Scientist: The target is an Rrf2 family transcriptional regulator from Candidatus Marinimicrobia.

Target sequence: MPFRLTNAGEYAVRLMTYLAGQPTDKIVSAKEVAAAQDIPHKFLQTIVSQFVKLGYLQSFKGVNGGINLAPEARKITLLQVIEAVEGPIALNVCMLGQGYCQYIGACSVHQVWHRAQQAMLDVLQEQTIDELANANAIMADHLRSHNKKTVLCGIEPTGLDEATPA

Starting minibinder: SDFERDLDFLRRLLANDLENFADRAEPEARRAIEAAIRRLPDADVEELIEIAREIGEAYPQRARRMRRHIRDFERLRAEHQ

Computed backbone of the complex, before any changes:
């Protein structure tokens, strides 16, 4: 299988970046998130439950209920979101530790895997969900300023399309 | 103009990157990065390239991202000609 996130991992990234793009403390319904980010409802329910337990999300009951980011979650990294769903990233079994491969001390390929994995982890640790949400907003604004429809991953067009007269 | 709009877009992406980096940096590095951020609003394309180069040289962990910003600025500059 090629190196890629599971569906749950991809949906978790969409969920967290969407919520990071919302006004601080806005409570967003699960229905709104599912529609805006094209996330199947059952996956969303599972991810939300897991992330509330981790302290990444807060859940609110009632008619005006929903979810938002926990106060400190805006600064979590993309890696933290991915690992919360996927578990520790390992490009090869030998990256899981000494007990998974007896040849680690004598294997030149192990060092190649280590360098590749560290490079990937470094990139994913640099990206906070706050930064990603801000970048999405900047890209959406730029596309609107050139009269282009925005068809970014999971981002809906704002109300600033051609329906706004000068 | 399209050039000014595209330059502002790339400037804002660089600013977002540096703000995120500054928020997570040690106090001395934070001050240096914040000084670079203050230069961005009035910078032309040449100064934006220089700022990104300075950060990438000073902070190896951001060198790859700074080279990406530089390539985007260089592409925009070439299209303006």
């Amino acid at each position: 299988m090629p190196f890629r996130l599971t569906n749950a991992g991809e949906y978790a990234v969409r969920l967290m970046t969407y919520l990071a793009g919302q006004p601080t403390d806005k409570i967003v319904s699960a229905k709104e998130v599912a529609a805006a980010q094209d996330i199947p409802h059952k996956f969303l329910q599972t991810i939300v439950s897991q992330f509330v337990k981790l302290g990444y999300l807060q859940s609110f009951k009632g008619v005006n209920g929903g979810i938002n980011l926990a106060p400190e979650a805006r600064k979590i990294t993309l890696l933290q979101v991915i690992e919360a769903v996927e578990g520790p990233i390992a490009l090869n079994v030998c990256m899981l530790g000494q007990g998974y491969c007896q040849y680690i001390g004598a294997c030149s390929v192990h060092q190649v895997w280590h360098r590749a994995q560290q490079a990937m982890l470094d990139v994913l640790q640099e990206q906070t969900i706050d930064e990603l949400a801000n970048a999405n907003a900047i890209m959406a604004d730029h596309l609107r300023s050139h009269n282009k429809k925005t068809v970014l991953c999971g981002i809906e067009p704002t109300g600033l399309d051609e329906a706004t007269p000068a | 103009s399209d050039f000014e709009r595209d330059l502002d877009f790339l400037r804002r992406l660089l600013a977002n990157d540096l703000e995120n980096f500054a928020d997570r940096a040690e106090p001395e590095a934070r001050r240096a990065i914040e000084a670079a951020i203050r230069r961005l609003p009035d910078a032309d394309v040449e100064e934006l390239i220089e700022i990104a180069r300075e950060i990438g040289e000073a902070y190896p962990q951001r060198a790859r991202r700074m080279r990406r910003h530089i390539r985007d600025f260089e592409r925009l500059r070439a299209e303006h000609q």

All structures and binding outcomes here are predicted rather than measured.

What does the first trial, D17T/R65K, do?

Colleague: Predicted affinity increases, and this becomes the template. On binder helix 1, D17 puts a negative charge beside target E131, whereas T17 hydrogen-bonds to it, plausibly relieving repulsion. On helix 4, K65 keeps the arginine's salt bridge to E131 and adds a hydrogen bond to target Q127, while binder R64 takes over the bridge to target E126. Either mutation could be responsible.

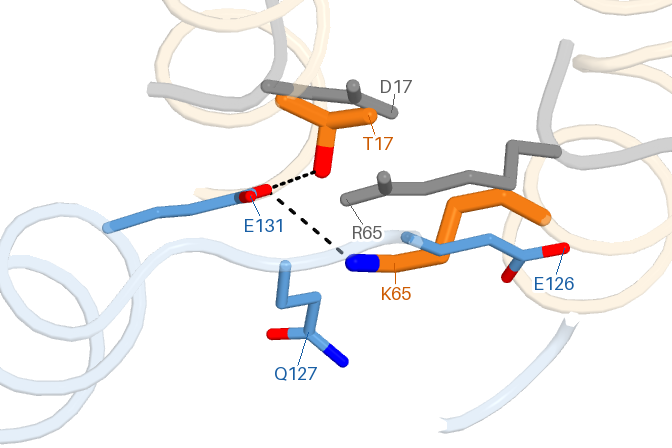
D17T/R65K is shown with old side chains gray, new ones orange, and target E126, Q127 and E131 blue. Only one of the repeated predictions is pictured each time, with dashes for its possible hydrogen bonds; the text follows the consensus of the predictions, so the two can differ.

Scientist: What about L10N/L13V, both on helix 1?

Colleague: The modelled interaction gets much weaker, with no reliable placement of the binder. In the template, L10 rests against target L160, and L13 against target A135 and I138. A polar asparagine and a shorter valine probably cover those nonpolar surfaces poorly.

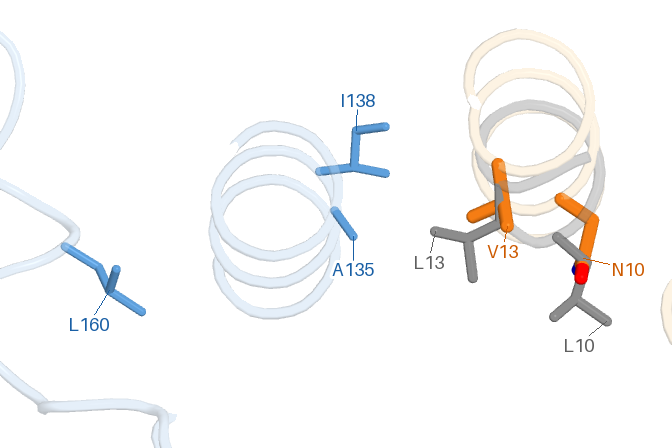
L10N/L13V appears with target A135, I138 and L160.

Scientist: And N20F/R24H, further along that helix?

Colleague: Predicted affinity drops sharply, and no convincing complex forms. Binder N20 hydrogen-bonds to target T128, while R24 bonds to the backbone of target Q125 and E126. Phenylalanine lacks the polar group for the first job, and histidine may be too short for the second.

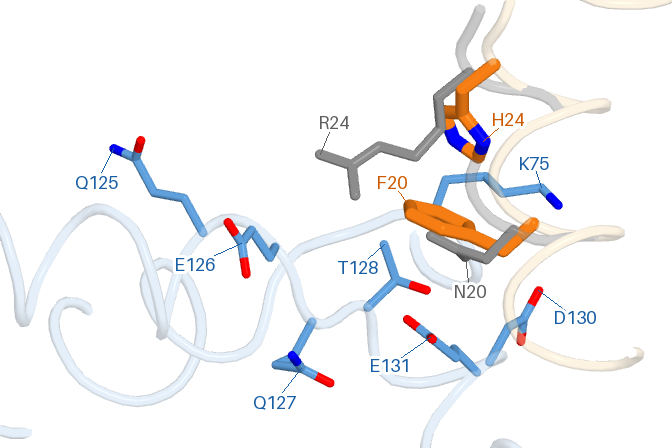
N20F/R24H is drawn with target Q125, E126, T128 and E131.

Scientist: How does R12A/T17V fare?

Colleague: The modelled interaction is far weaker, leaving the binding geometry uncertain. Alanine cannot reproduce the salt bridge from R12, on helix 1, to target D141, and offers less to lay against target I138. Valine resembles threonine in shape but lacks the hydroxyl that bonds to target E131. Either loss could matter.

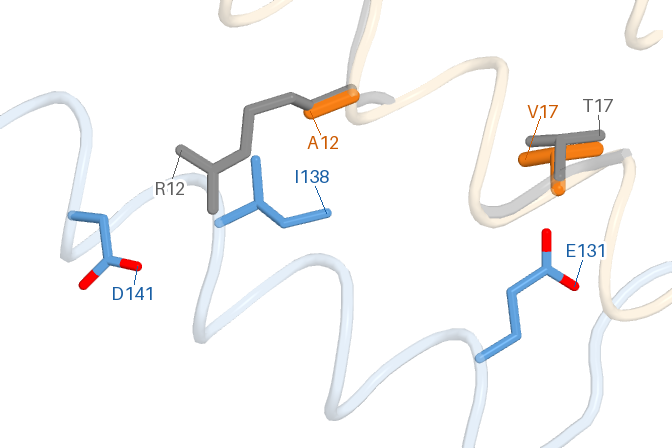
R12A/T17V is overlaid on the template's pose beside target E131, I138 and D141.

Scientist: What happens with R24Q/V45I?

Colleague: Predicted affinity decreases. Where binder R24 reaches the target backbone, Q24 only grazes target T128, and the binder repositions, with its N20 gaining a hydrogen bond to target E131. Position 45, on helix 3, makes no consistent contact in either form, so losing arginine is the likelier cause.

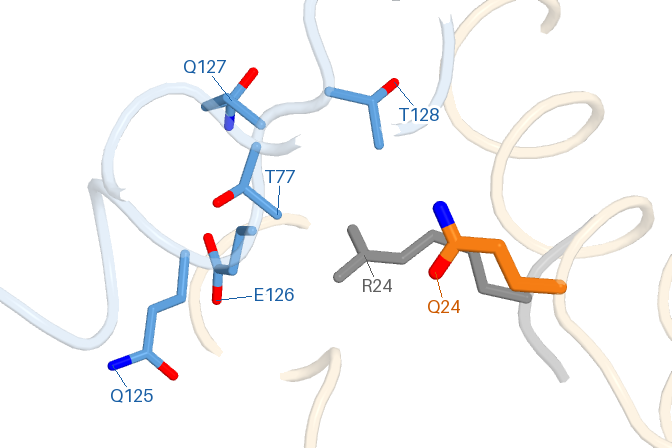
R24Q is shown with target Q125, E126 and T128.

Scientist: And F9T/D23Y, toward opposite ends of helix 1?

Colleague: There is a large decrease in predicted affinity, and the binder has no dependable docking position. Its F9 normally lies against target I138, M139 and H142, a patch threonine is probably too small to cover. Tyrosine also removes the charge that pairs binder D23 with target K75.

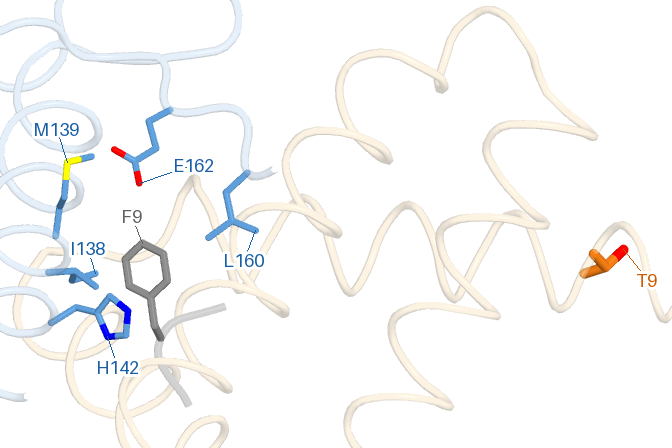
F9T is superimposed on the template's pose near target I138, M139 and H142.

Scientist: What does D23Q/K65Y give?

Colleague: A weaker modelled interaction. Q23 reduces the salt bridge with target K75 to a hydrogen bond. Y65 gives up lysine's links to target Q127 and E131, instead touching and hydrogen-bonding to target E126. Binder N20 gains hydrogen bonds, but R24 stops resting on target T128. The new neutral contacts apparently fail to repay these losses.

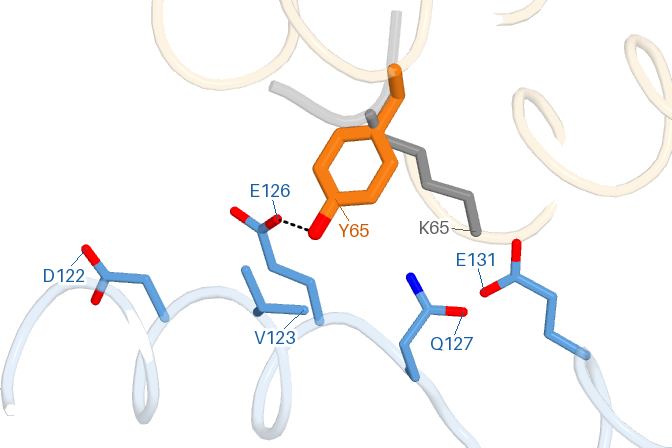
K65Y appears with target E126, Q127 and E131.

Scientist: How about D6F/D72R?

Colleague: Predicted affinity falls steeply, and the bound arrangement is unresolved. On helix 1, D6 hydrogen-bonds to target H142 and H146, which phenylalanine's ring cannot replicate. On helix 4, D72 only brushes target G159 and L160. That makes D6F the more obvious suspect, although the charge reversal could contribute.

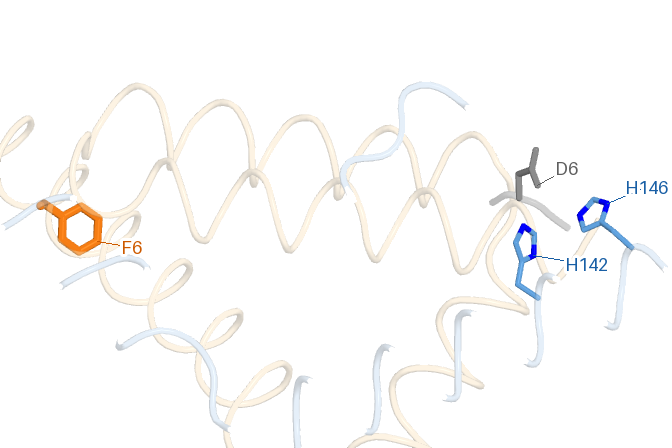
D6F is laid over the template's pose with target H142 and H146.

Scientist: What comes of F9L/R24F?

Colleague: The modelled interaction weakens greatly, with no trustworthy complex to inspect. Leucine keeps binder position 9 hydrophobic but lacks the broad ring that meets target I138, M139 and H142. Phenylalanine at 24 cannot donate arginine's hydrogen bonds to the target backbone. Because both change together, leucine's own effect remains unknown.

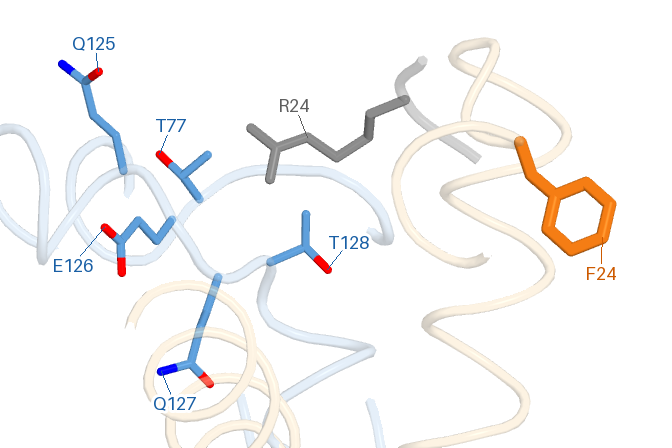
R24F is overlaid on the template's pose near target Q125, E126 and T128.

Scientist: And N20D/R68A?

Colleague: Predicted affinity goes down. Binder D20 keeps the hydrogen bond to target T128 and gains a salt bridge to target K75, but brings negative charge close to target E131. Binder K65 also loses its links to target Q127 and E131. Repulsion may outweigh the new bridge. Position 68, on helix 4, has no lasting contact as either residue.

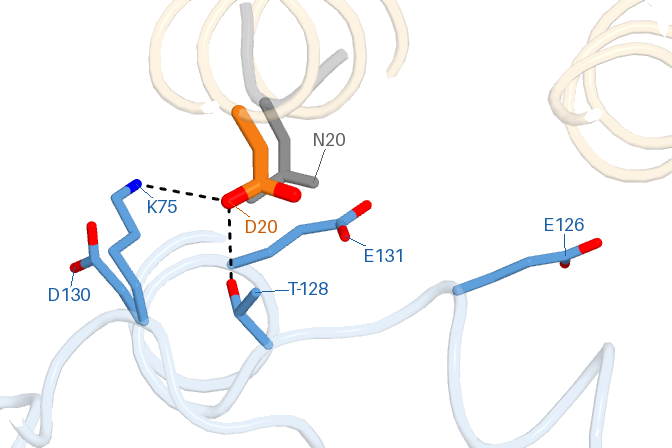
N20D is drawn with target K75, T128 and E131.

Scientist: What is the result for T17H/N20S?

Colleague: The modelled interaction gets stronger, and both mutations join the template. H17 retains threonine's hydrogen bond to target E131 and also lies against that residue. S20 stays in contact with E131 and hydrogen-bonds to it in place of target T128. Binder K65 loses its bond to target Q127, but surrounding the glutamate with uncharged donors seems to more than compensate.

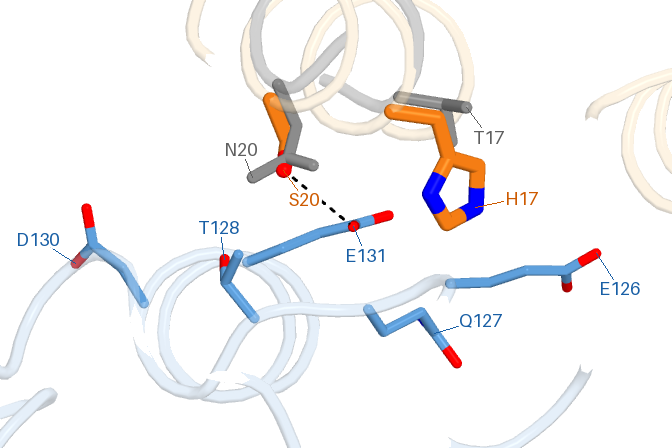
T17H/N20S is shown with target Q127, T128 and E131.

Scientist: What about H17F/S20G at those same positions?

Colleague: Predicted affinity decreases. Both side-chain hydrogen bonds to target E131 disappear: F17 leans on target Q127, and G20 hardly reaches E131. The binder moves, and its R24 loses the bond to the backbone of target E126. This suggests that polar groups matter here, though glycine may also destabilize the helix.

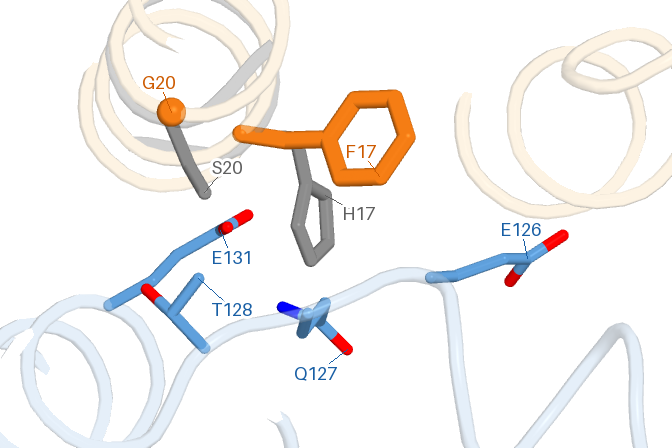
H17F/S20G appears with target E126, Q127 and E131.

Scientist: How does R38E/R68E turn out?

Colleague: Predicted affinity increases, making this the new template. The contacts do not explain why. Binder position 38, on helix 2, has no stable target contact before or after. R68 has none either, and E68 sits near the like charge of target E126, which would ordinarily be unfavorable.

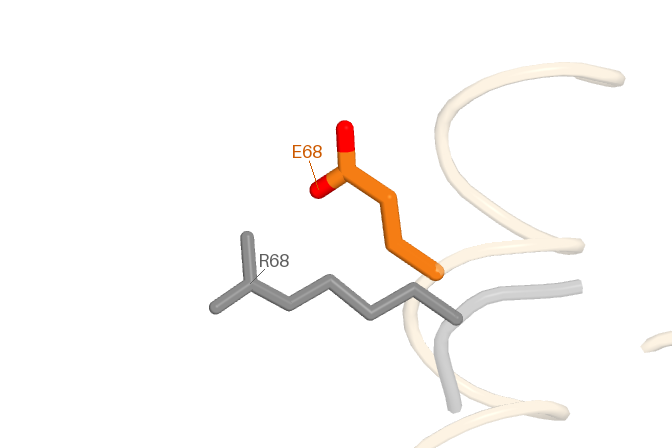
R68E is shown with no target residue near enough to draw.

Scientist: And D6P/R24I?

Colleague: The modelled interaction becomes much weaker, and the binder cannot be placed with confidence. Neither new side chain can replace the hydrogen bonds from binder D6 to target H142, or from R24 to the backbone of target Q125 and E126. Proline may additionally distort helix 1.

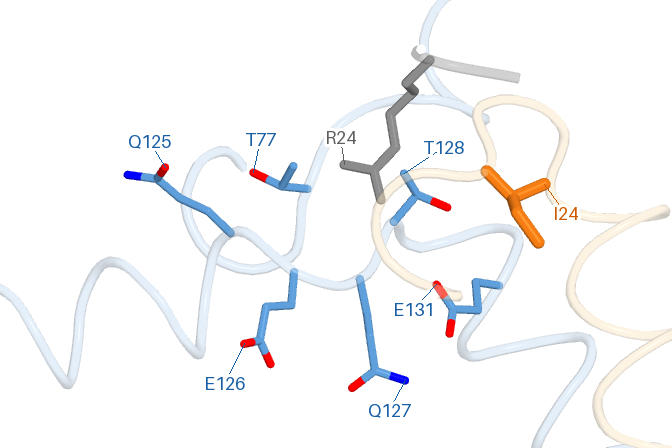
R24I is superimposed on the template's pose beside target Q125, E126 and T128.

Scientist: What does D23A/R62Y do?

Colleague: It greatly decreases predicted affinity. A23 loses the salt bridge to target K75, and Y62, in a binder loop, loses arginine's glancing contact with target E126. Binder H17 gains a hydrogen bond to target Q127, evidently too little to compensate. The missing bridge is a plausible cause, consistent with the trials containing D23Y and D23Q.

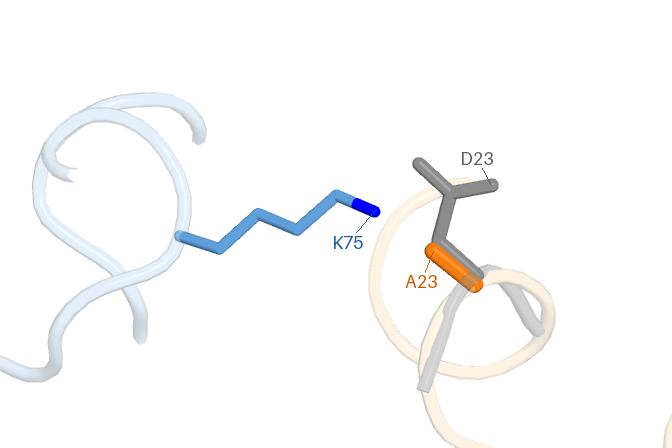
D23A is drawn with target K75.

Scientist: What happens with L13I/H17K?

Colleague: The modelled interaction gets far weaker. I13 still meets target A135 and I138, while K17 trades histidine's hydrogen bond to target E131 for a salt bridge and bonds to the backbone of target E126. Those contacts look favorable and do not explain the drop. However, the binder shifts and its R24 lifts off target T128, so the altered side-chain shapes may fit less well overall.

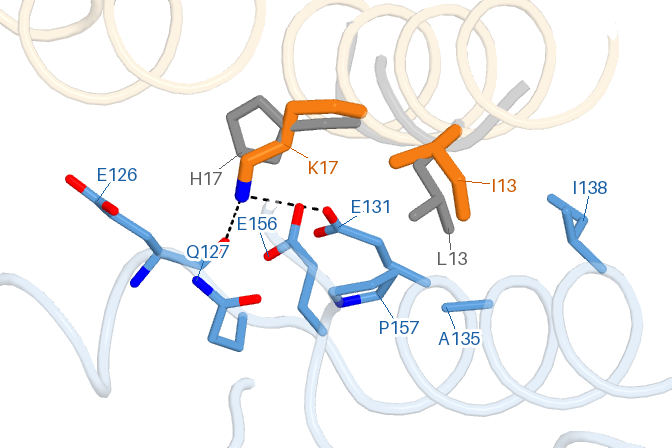
L13I/H17K appears with target E126, E131, A135 and I138.

Scientist: Which design comes out best overall?

Colleague: The template carrying D17H/N20S/R38E/R65K/R68E relative to the start. Its predicted affinity is much higher than the starting design's, and its interface is modelled with confidence.

Final sequence: SDFERDLDFLRRLLANHLESFADRAEPEARRAIEAAIERLPDADVEELIEIAREIGEAYPQRARKMREHIRDFERLRAEHQ

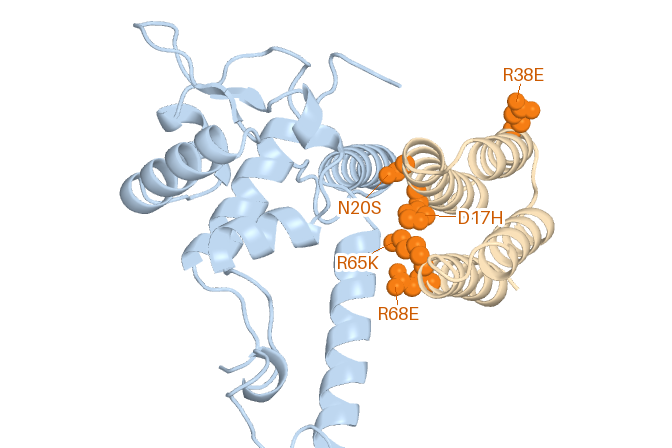
The whole final complex shows the target in pale blue and the binder in pale orange, with side chains that differ from the start as orange spheres.

Scientist: So what does this target want from a binder?

Colleague: The predictions favor an interface carried mainly by helix 1, although every trial pairs mutations, so individual preferences are inferences. They favor substantial hydrophobic side chains, F9 and L13, over the target patch around A135, I138 and M139, with L10 kept alongside. Around that patch, binder D6 hydrogen-bonds to target H142 and R12 pairs with target D141. Binder N16, never varied, bonds to target N134 and the E131 backbone.

Further along, they favor neutral hydrogen-bond donors facing target E131, best supplied here by H17 and S20. They also favor an acidic D23 opposite target K75, and the long reach of R24 to the backbone of target Q125 and E126. Binder K65, E38 and E68 are carried forward, but their individual value is unclear.

The predictions argue against acidic or nonpolar side chains at binder positions 17 and 20, shrinking the hydrophobic residues, neutralizing D23 or replacing R24. They also caution against judging a mutation by one new salt bridge: the variants with D20 and K17 each form one, yet predicted affinity decreases in both.